Engineer: This site poses a mixed chemical problem. Much of it is greasy, with phenylalanine, leucine, valine and alanine side chains from helices and strands, but its edges are loops with polar backbone groups. A binder has to cover the first without neglecting the second. The target is a YrhB domain-containing protein from Actinomycetes, and the binder is a nanobody of 115 residues, numbered sequentially along the chain.

Target sequence: MILRDAWHRAQEMLDSTIRVRHPVEIVICAVVEHETAWAFAYNTRPFLENADFLAGLVGNGPVVVPKNGDSPFLASSARPILEQLDQLDQLASEA

Starting nanobody: EVQLVESGGGLVQTGDSLRLSCAASGSIDSSADMAWFRQAPGKQRELVARVNSAEIAGYADFAKVRFTISRDTAKQTVYLQMSSLRPEDTAVYYCAVLGAFADYWGQGTQVTVSS

Predicted starting complex, target first:
Amino acid sequence: MILRDAWHRAQEMLDSTIRVRHPVEIVICAVVEHETAWAFAYNTRPFLENADFLAGLVGNGPVVVPKNGDSPFLASSARPILEQLDQLDQLASEA
Amino acid sequence: EVQLVESGGGLVQTGDSLRLSCAASGSIDSSADMAWFRQAPGKQRELVARVNSAEIAGYADFAKVRFTISRDTAKQTVYLQMSSLRPEDTAVYYCAVLGAFADYWGQGTQVTVSS
Repeated sequence: MILRDAWHRAQEMLDSTIRVRHPVEIVICAVVEHETAWAFAYNTRPFLENADFLAGLVGNGPVVVPKNGDSPFLASSARPILEQLDQLDQLASEA
Repeated sequence: EVQLVESGGGLVQTGDSLRLSCAASGSIDSSADMAWFRQAPGKQRELVARVNSAEIAGYADFAKVRFTISRDTAKQTVYLQMSSLRPEDTAVYYCAVLGAFADYWGQGTQVTVSS
């Protein structure tokens, strides 16, 4: 799965879940590639573009898009994303 | 692992000043914001102030005049200077490091303002 496809899947998830319930636009602002998945950070456009800190999301975990085509999911914001993905890969390899 | 330790809280009188400090142990993303939140009993946690890595700060309306946030990036430390304290400022004050992918929170420090 290439970045363009993973980005579209992440954006679809955000549009159907978080953005529907939020009064301002939600935008993907960073991406990390891992061996088996892409991870996307996001926040509100006023926060990202205008430093409107009151409009910013807090506690929002990144969207993970598995390269194997499995459904995207939200990871925790409480741990580094690459450590979370490493742990998931290790558990899968041990199965 | 990032751990945040707040200090400087306590019991003070209306009109007093306090300075809160929060130091992060461990490595934080140099682009992360640092922030102060507060939570009074029975209320939702609310942003007090947030400062980015370029030292640009934003404040909640109640804090704009009386509070100043600052950071020392080399020490991974954020400060909140509070002046003209009022009883409604009574809350647990939480330090936060807010990254693109992960957020970290301190245990909180109690600030109590008596009349």

What does the reference do at the interface before anything changes?

Analyst: One caution first: the structures are predicted, and every verdict on binding is computed from how a model judges the interface, with nothing measured. In the model, the binder's F101, in CDR3, reaches the widest patch: target residues A30, V31, V32, A39, F40, A41, P62 and I81. Nearby, D103 hydrogen-bonds through its side chain to the backbone of target G59, and through its own backbone to that of S77. In CDR2, R50 lies against target F47 and F53, and N52 against F53. Framework residues F37 and W105, with L98 of CDR3, cover target V58, while framework L47 covers L54.

Engineer: Take a candidate with three mutations together: R50L and N52W in CDR2, and F101I in CDR3. What happens?

Analyst: The modelled interaction gets much weaker, so the reference stays as it is. R50 and N52 had been against the target's phenylalanines, and F101 had filled the broad patch around V32 and I81. After the change, the model gives no dependable placement for any of the three new side chains. All three are hydrophobic, so greasiness alone evidently isn't enough here. Because they arrive together, the loss can't be assigned to any one of them.

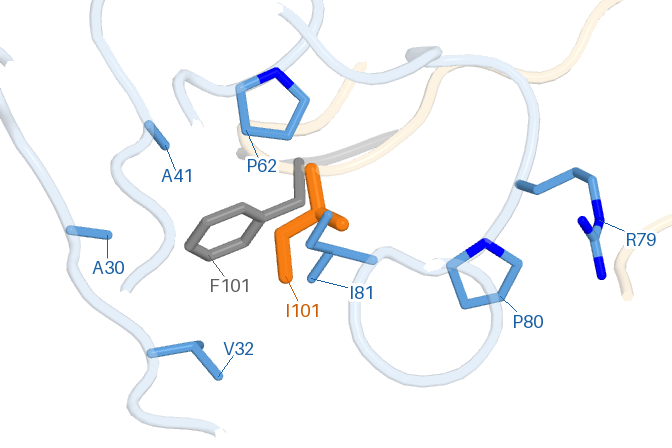
Close-up of F101I laid onto the earlier design's pose, with the old side chain in gray, the new one in orange and target residues A30, V32, A41, P62, R79, P80 and I81 in blue. The close-ups each come from a single predicted structure, whose polar contacts are dashed; a bond that most other predictions lack is treated as absent in the text.

Engineer: Next is a single mutation in CDR3, D103T. How does it compare with the reference?

Analyst: It underperforms in silico, and D103 stays. The puzzle is that the listed contacts are the same: T103 still hydrogen-bonds through its side chain to the backbone of target G59, and backbone to backbone with S77. The swap removes a negative charge, but the contacts don't show why that would matter.

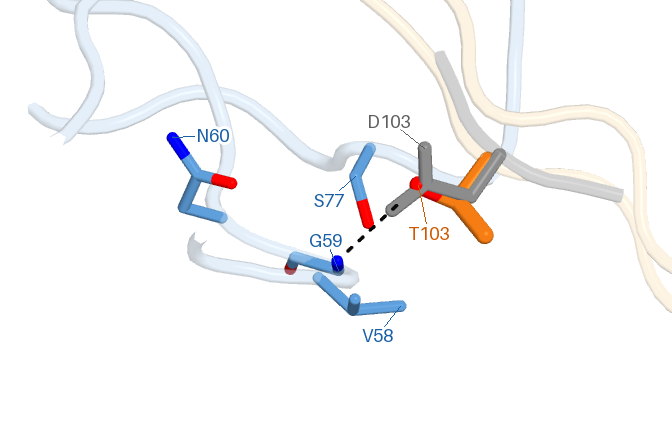
Close-up of D103T with target residues V58, G59, N60 and S77.

Engineer: And I56K, which puts a lysine in CDR2?

Analyst: That one is predicted to be neutral, and it isn't carried forward. I56 only grazes target F53, whereas K56 lies against A51. One modest contact replaces another, which may be why the balance hardly moves. A positive charge seems tolerable at this position, at least in the model.

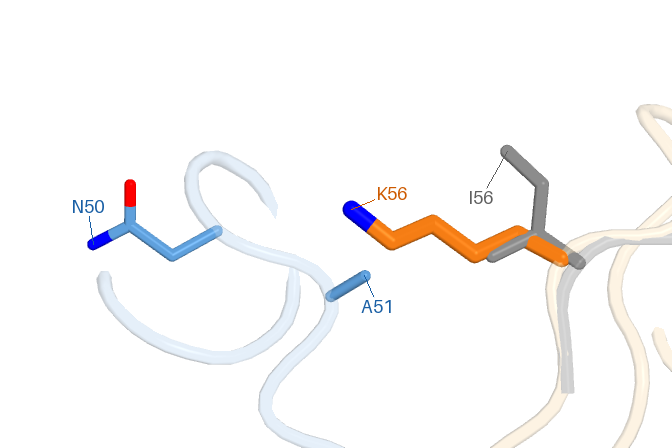
Close-up of I56K with target residues N50 and A51.

Engineer: Now R50G, back in CDR2. It removes the whole side chain. What does the prediction say?

Analyst: It is predicted to boost binding by a large margin, and the reference now carries G50. R50 had covered target F47 and F53, while G50 makes only slight contact with F53. Other binder residues move into play: D33 in CDR1 now rests on F53, and I56 on A51. A plausible reading is that a large, charged side chain was a poor match for two aromatic rings, and that removing it lets its neighbours approach.

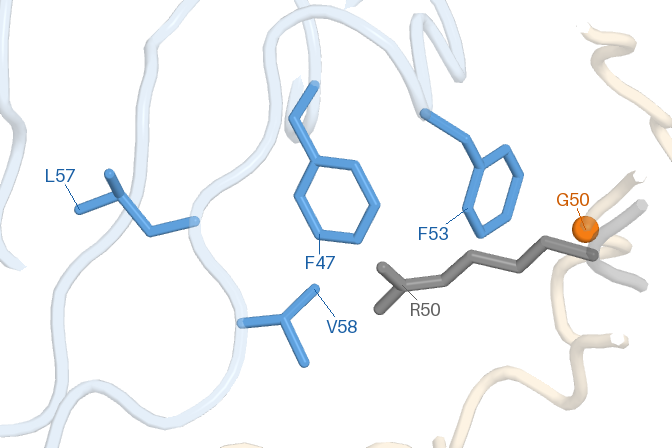
Close-up of R50G with target residues F47, F53, L57 and V58.

Engineer: On that new reference, consider F101L in CDR3, which trades one hydrophobic residue for another.

Analyst: It is computed to be strongly unfavorable, so F101 is kept. The phenylalanine touches eight target residues, and L101 keeps only three of them: A30, V32 and A41. Contact with V31, A39, F40, P62 and I81 is gone. Leucine is greasy too, but it is smaller and not aromatic, so it probably can't fill the same space.

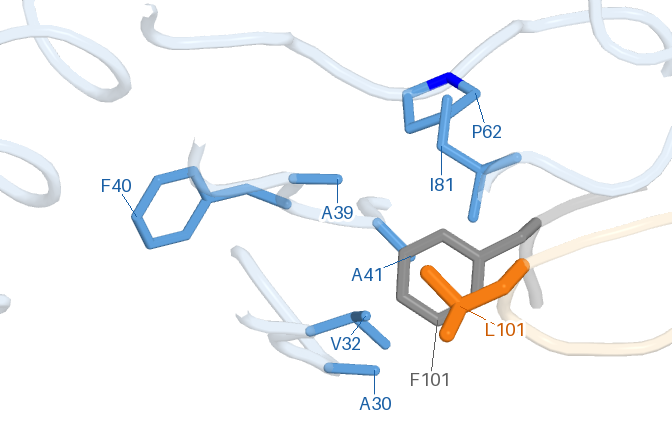
Close-up of F101L with target residues A30, V32, A39, F40, A41, P62 and I81.

Engineer: What about G50W? That puts a large aromatic residue where the reference has glycine, facing the target's phenylalanines.

Analyst: The candidate is predicted to diminish binding severely, and G50 remains. The glycine was making only light contact with target F53, and the model can't place W50 with any confidence. On paper, a tryptophan near F47 and F53 sounds attractive. The likely objection is size: the pose formed around a glycine may have no room for so large a side chain.

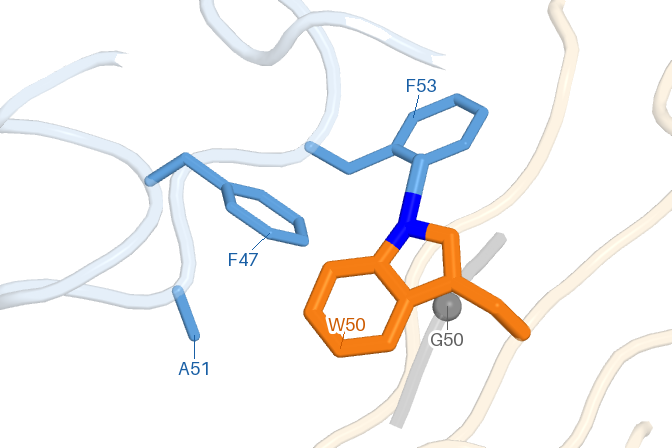
Close-up of G50W with target residues F47, A51 and F53.

Engineer: Moving to the residue beside F101, how does A102G fare?

Analyst: Badly: the modelled interaction gets much weaker, and A102 stays. The alanine has slight contact with target S77, R79 and P80, and G102 keeps only the touch on S77. Losing one methyl group's worth of light contact seems too little to account for so large a drop, so the contacts leave most of it unexplained.

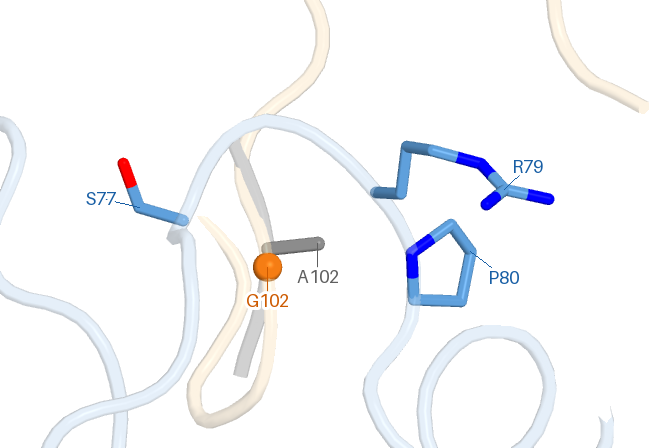
Close-up of A102G with target residues S77, R79 and P80.

Engineer: Then try the opposite direction at the same position, A102Y.

Analyst: This is also predicted to be deleterious, though less drastically than the glycine, and the alanine is retained. Y102 presses against S77, R79 and P80, all of which A102 merely brushed. More contact therefore comes with a poorer prediction. The contact list doesn't reveal the cost, but it does warn against counting touched residues as a measure of success.

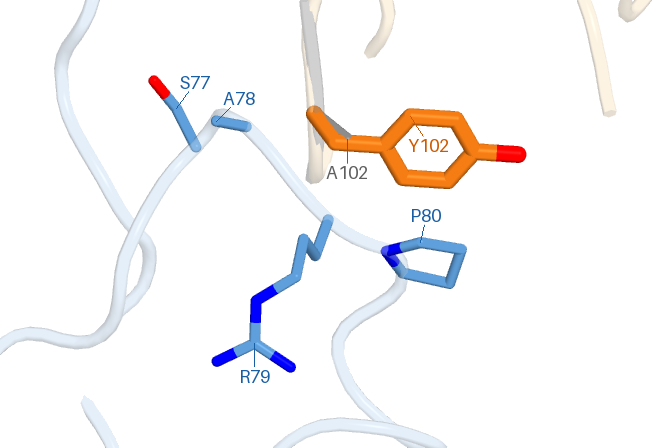
Close-up of A102Y with target residues S77, A78, R79 and P80.

Engineer: Returning to position 101, what does a small polar residue do there, as in F101S?

Analyst: It is computed to be highly unfavorable, and the reference is unchanged. The phenylalanine's broad contact, from A30 across to I81, has no confident replacement, because the model doesn't settle on a position for S101. Serine is both smaller and more polar, so it is probably a poor substitute in a pocket lined with valine, alanine, isoleucine and phenylalanine.

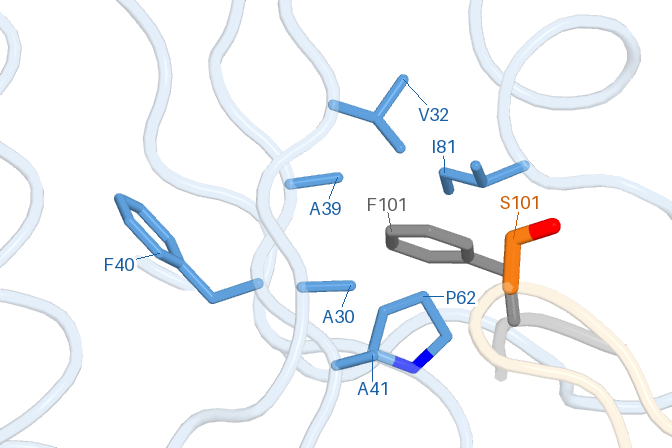
Close-up of F101S with target residues A30, V32, A39, F40, A41, P62 and I81.

Engineer: The next candidate combines three mutations: I56K in CDR2 with A100K and D103T in CDR3. Two of them have been seen alone, on the earlier reference that still had R50. What does the set do?

Analyst: Together they outperform the reference in silico, and all three are carried forward alongside G50. K56 lies against target A51, as I56 did. K100 now packs on A30, where A100 had only skimmed A30 and A41. T103 keeps its backbone hydrogen bond with S77, but the side-chain bond to the backbone of G59 is missing from this model. L98 also gains contact with F53. A100K is the only member not tried singly, and its firmer contact may help, but the background has changed too, so the gain belongs to the set.

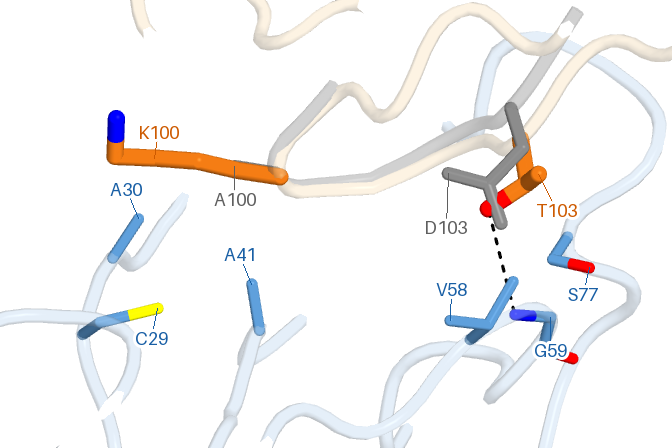
Close-up of D103T and A100K with target residues C29, A30, A41, V58, G59 and S77.

Engineer: What does E55G do, removing a negative charge from CDR2?

Analyst: It is predicted to be neutral, so E55 stays. Neither the glutamate nor the glycine holds any steady contact with the target, and that fits the absence of an effect. In the model, this position appears to be a bystander.

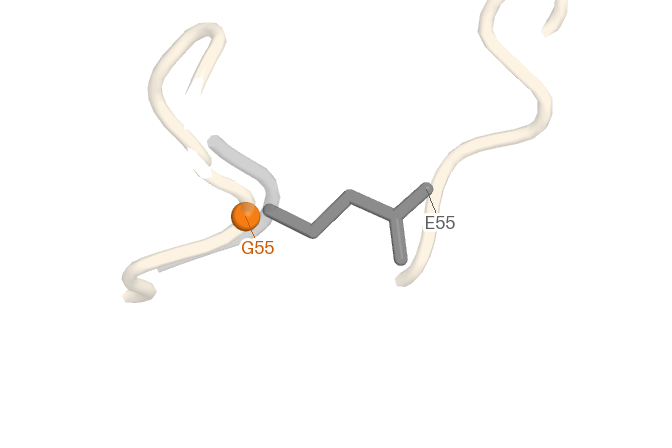
Close-up of E55G, where no target residue is close enough to be drawn.

Engineer: And A57T, also in CDR2?

Analyst: Binding is again computed to stay about the same, and A57 is kept. The alanine has no lasting contact with the target, and T57 adds only a faint touch on A51. So slight a contact would not be expected to change much.

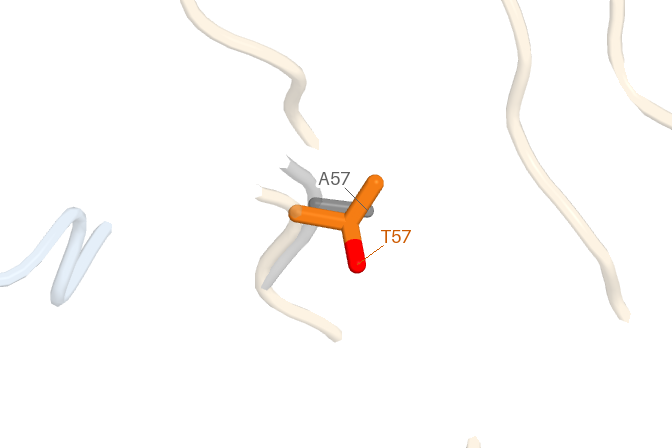
Close-up of A57T, where no target residue is close enough to be drawn.

Engineer: One residue further along is G58V. The binder's position 58 shouldn't be confused with the target's V58. What is the call?

Analyst: The modelled interaction gets much weaker, and the binder keeps G58. Locally the contacts look richer: the glycine only skims target A51 and F53, while the valine packs on F53 and L54, and the side chain of K56 gains a hydrogen bond to the backbone of N50. Elsewhere, K100 loses its hold on A30. The added bulk may disturb the wider fit, although that one lost contact hardly explains the whole drop.

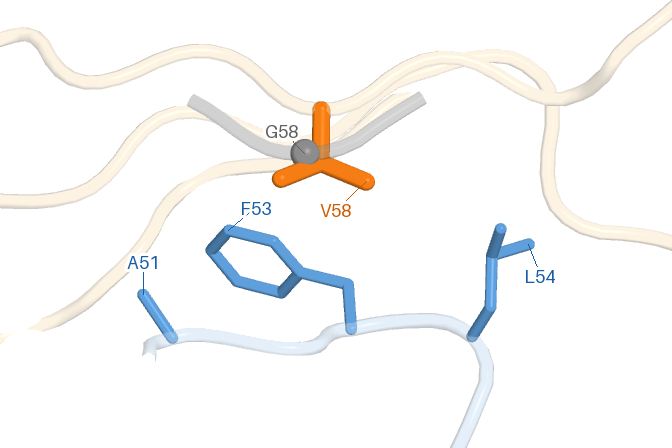
Close-up of G58V with target residues A51, F53 and L54.

Engineer: Now a mutation in CDR1, D33S. How does it score against the reference?

Analyst: It is predicted to be beneficial, and S33 joins the reference. Both the aspartate and the serine rest on target F53, so that contact survives, and L98 adds F47 to its reach. The likely gain is in polarity: serine is uncharged, so a negative charge no longer sits against an aromatic ring.

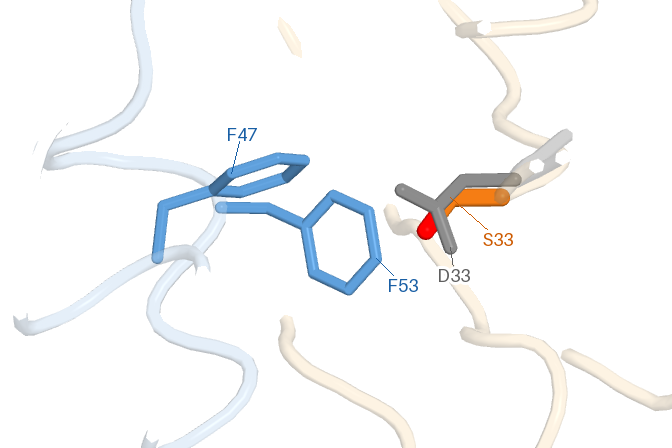
Close-up of D33S with target residues F47 and F53.

Engineer: What if position 101 is cut back to alanine, F101A?

Analyst: The candidate underperforms by a wide margin in silico, and F101 remains. All eight target contacts made by the phenylalanine lose their confident counterpart, since the model can't place A101 reliably. Alanine is hydrophobic but tiny, so lost size is the simplest explanation.

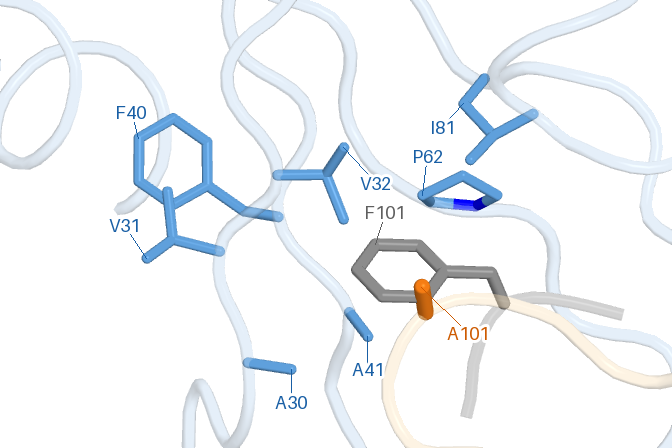
Close-up of F101A with target residues A30, V31, V32, F40, A41, P62 and I81.

Engineer: Another triple candidate: G58E in CDR2, plus L98K and F101V in CDR3. What is predicted?

Analyst: It is computed to be markedly unfavorable, and none of the three is kept. G58 had light contact with A51 and F53, L98 covered F47 and F53, and F101 filled its broad patch. None of the replacements gets a trustworthy placement. Two of them put charge near greasy target residues and the third shrinks the phenylalanine, so each could plausibly hurt, but their shares can't be separated.

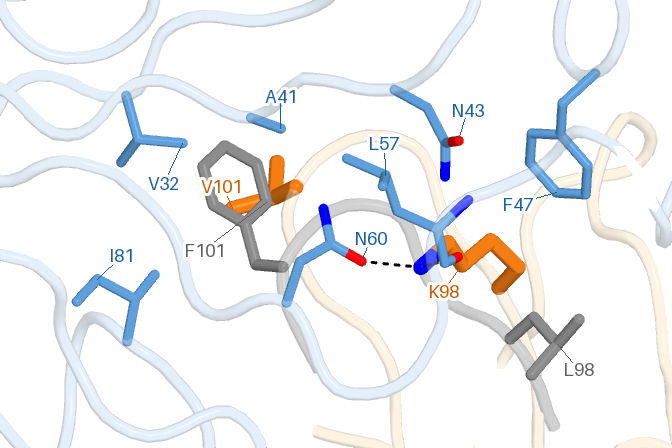
Close-up of F101V and L98K with target residues V32, A41, N43, F47, L57, N60 and I81.

Engineer: So which design stands as the overall best, and what does it teach about this target?

Analyst: It is the reference carrying D33S, R50G, I56K, A100K and D103T, predicted to bind far better than the starting nanobody.

Best design: EVQLVESGGGLVQTGDSLRLSCAASGSIDSSASMAWFRQAPGKQRELVAGVNSAEKAGYADFAKVRFTISRDTAKQTVYLQMSSLRPEDTAVYYCAVLGKFATYWGQGTQVTVSS

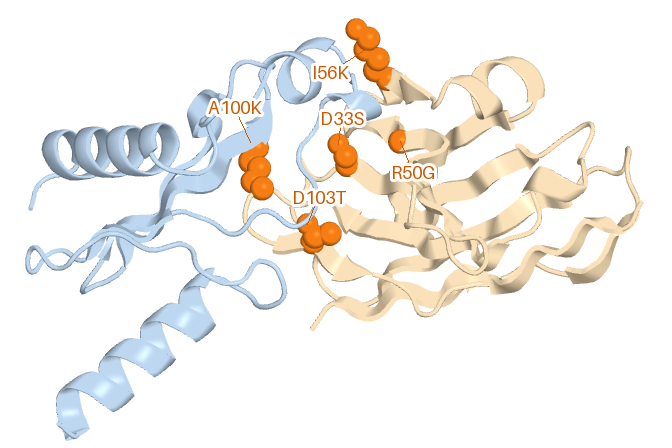
The whole complex, with the target in pale blue, the binder in pale orange and the side chains that differ from the start as orange spheres.

Analyst: The predictions favor a large aromatic anchor in CDR3. F101 covers the patch from A30 to I81, and leucine, serine and alanine each cost heavily there; isoleucine and valine appeared only in failing combinations. Around target F47 and F53, the models favor a close, uncharged surface: glycine at 50, serine at 33 and leucine at 98, though L98 was changed only within a group. Bulk is the thing to avoid at 50 and 58, where tryptophan and valine respectively were predicted to be harmful. Alanine suits position 102 better than either glycine or tyrosine. At the polar edge, T103 bonds to the backbones of G59 and S77 in the best model, yet D103T looked unfavorable alone on the starting design, so its value may depend on context. Lysines at 56 and 100 are acceptable within the favorable set, with no separate credit due. Positions 55 and 57 offer little leverage.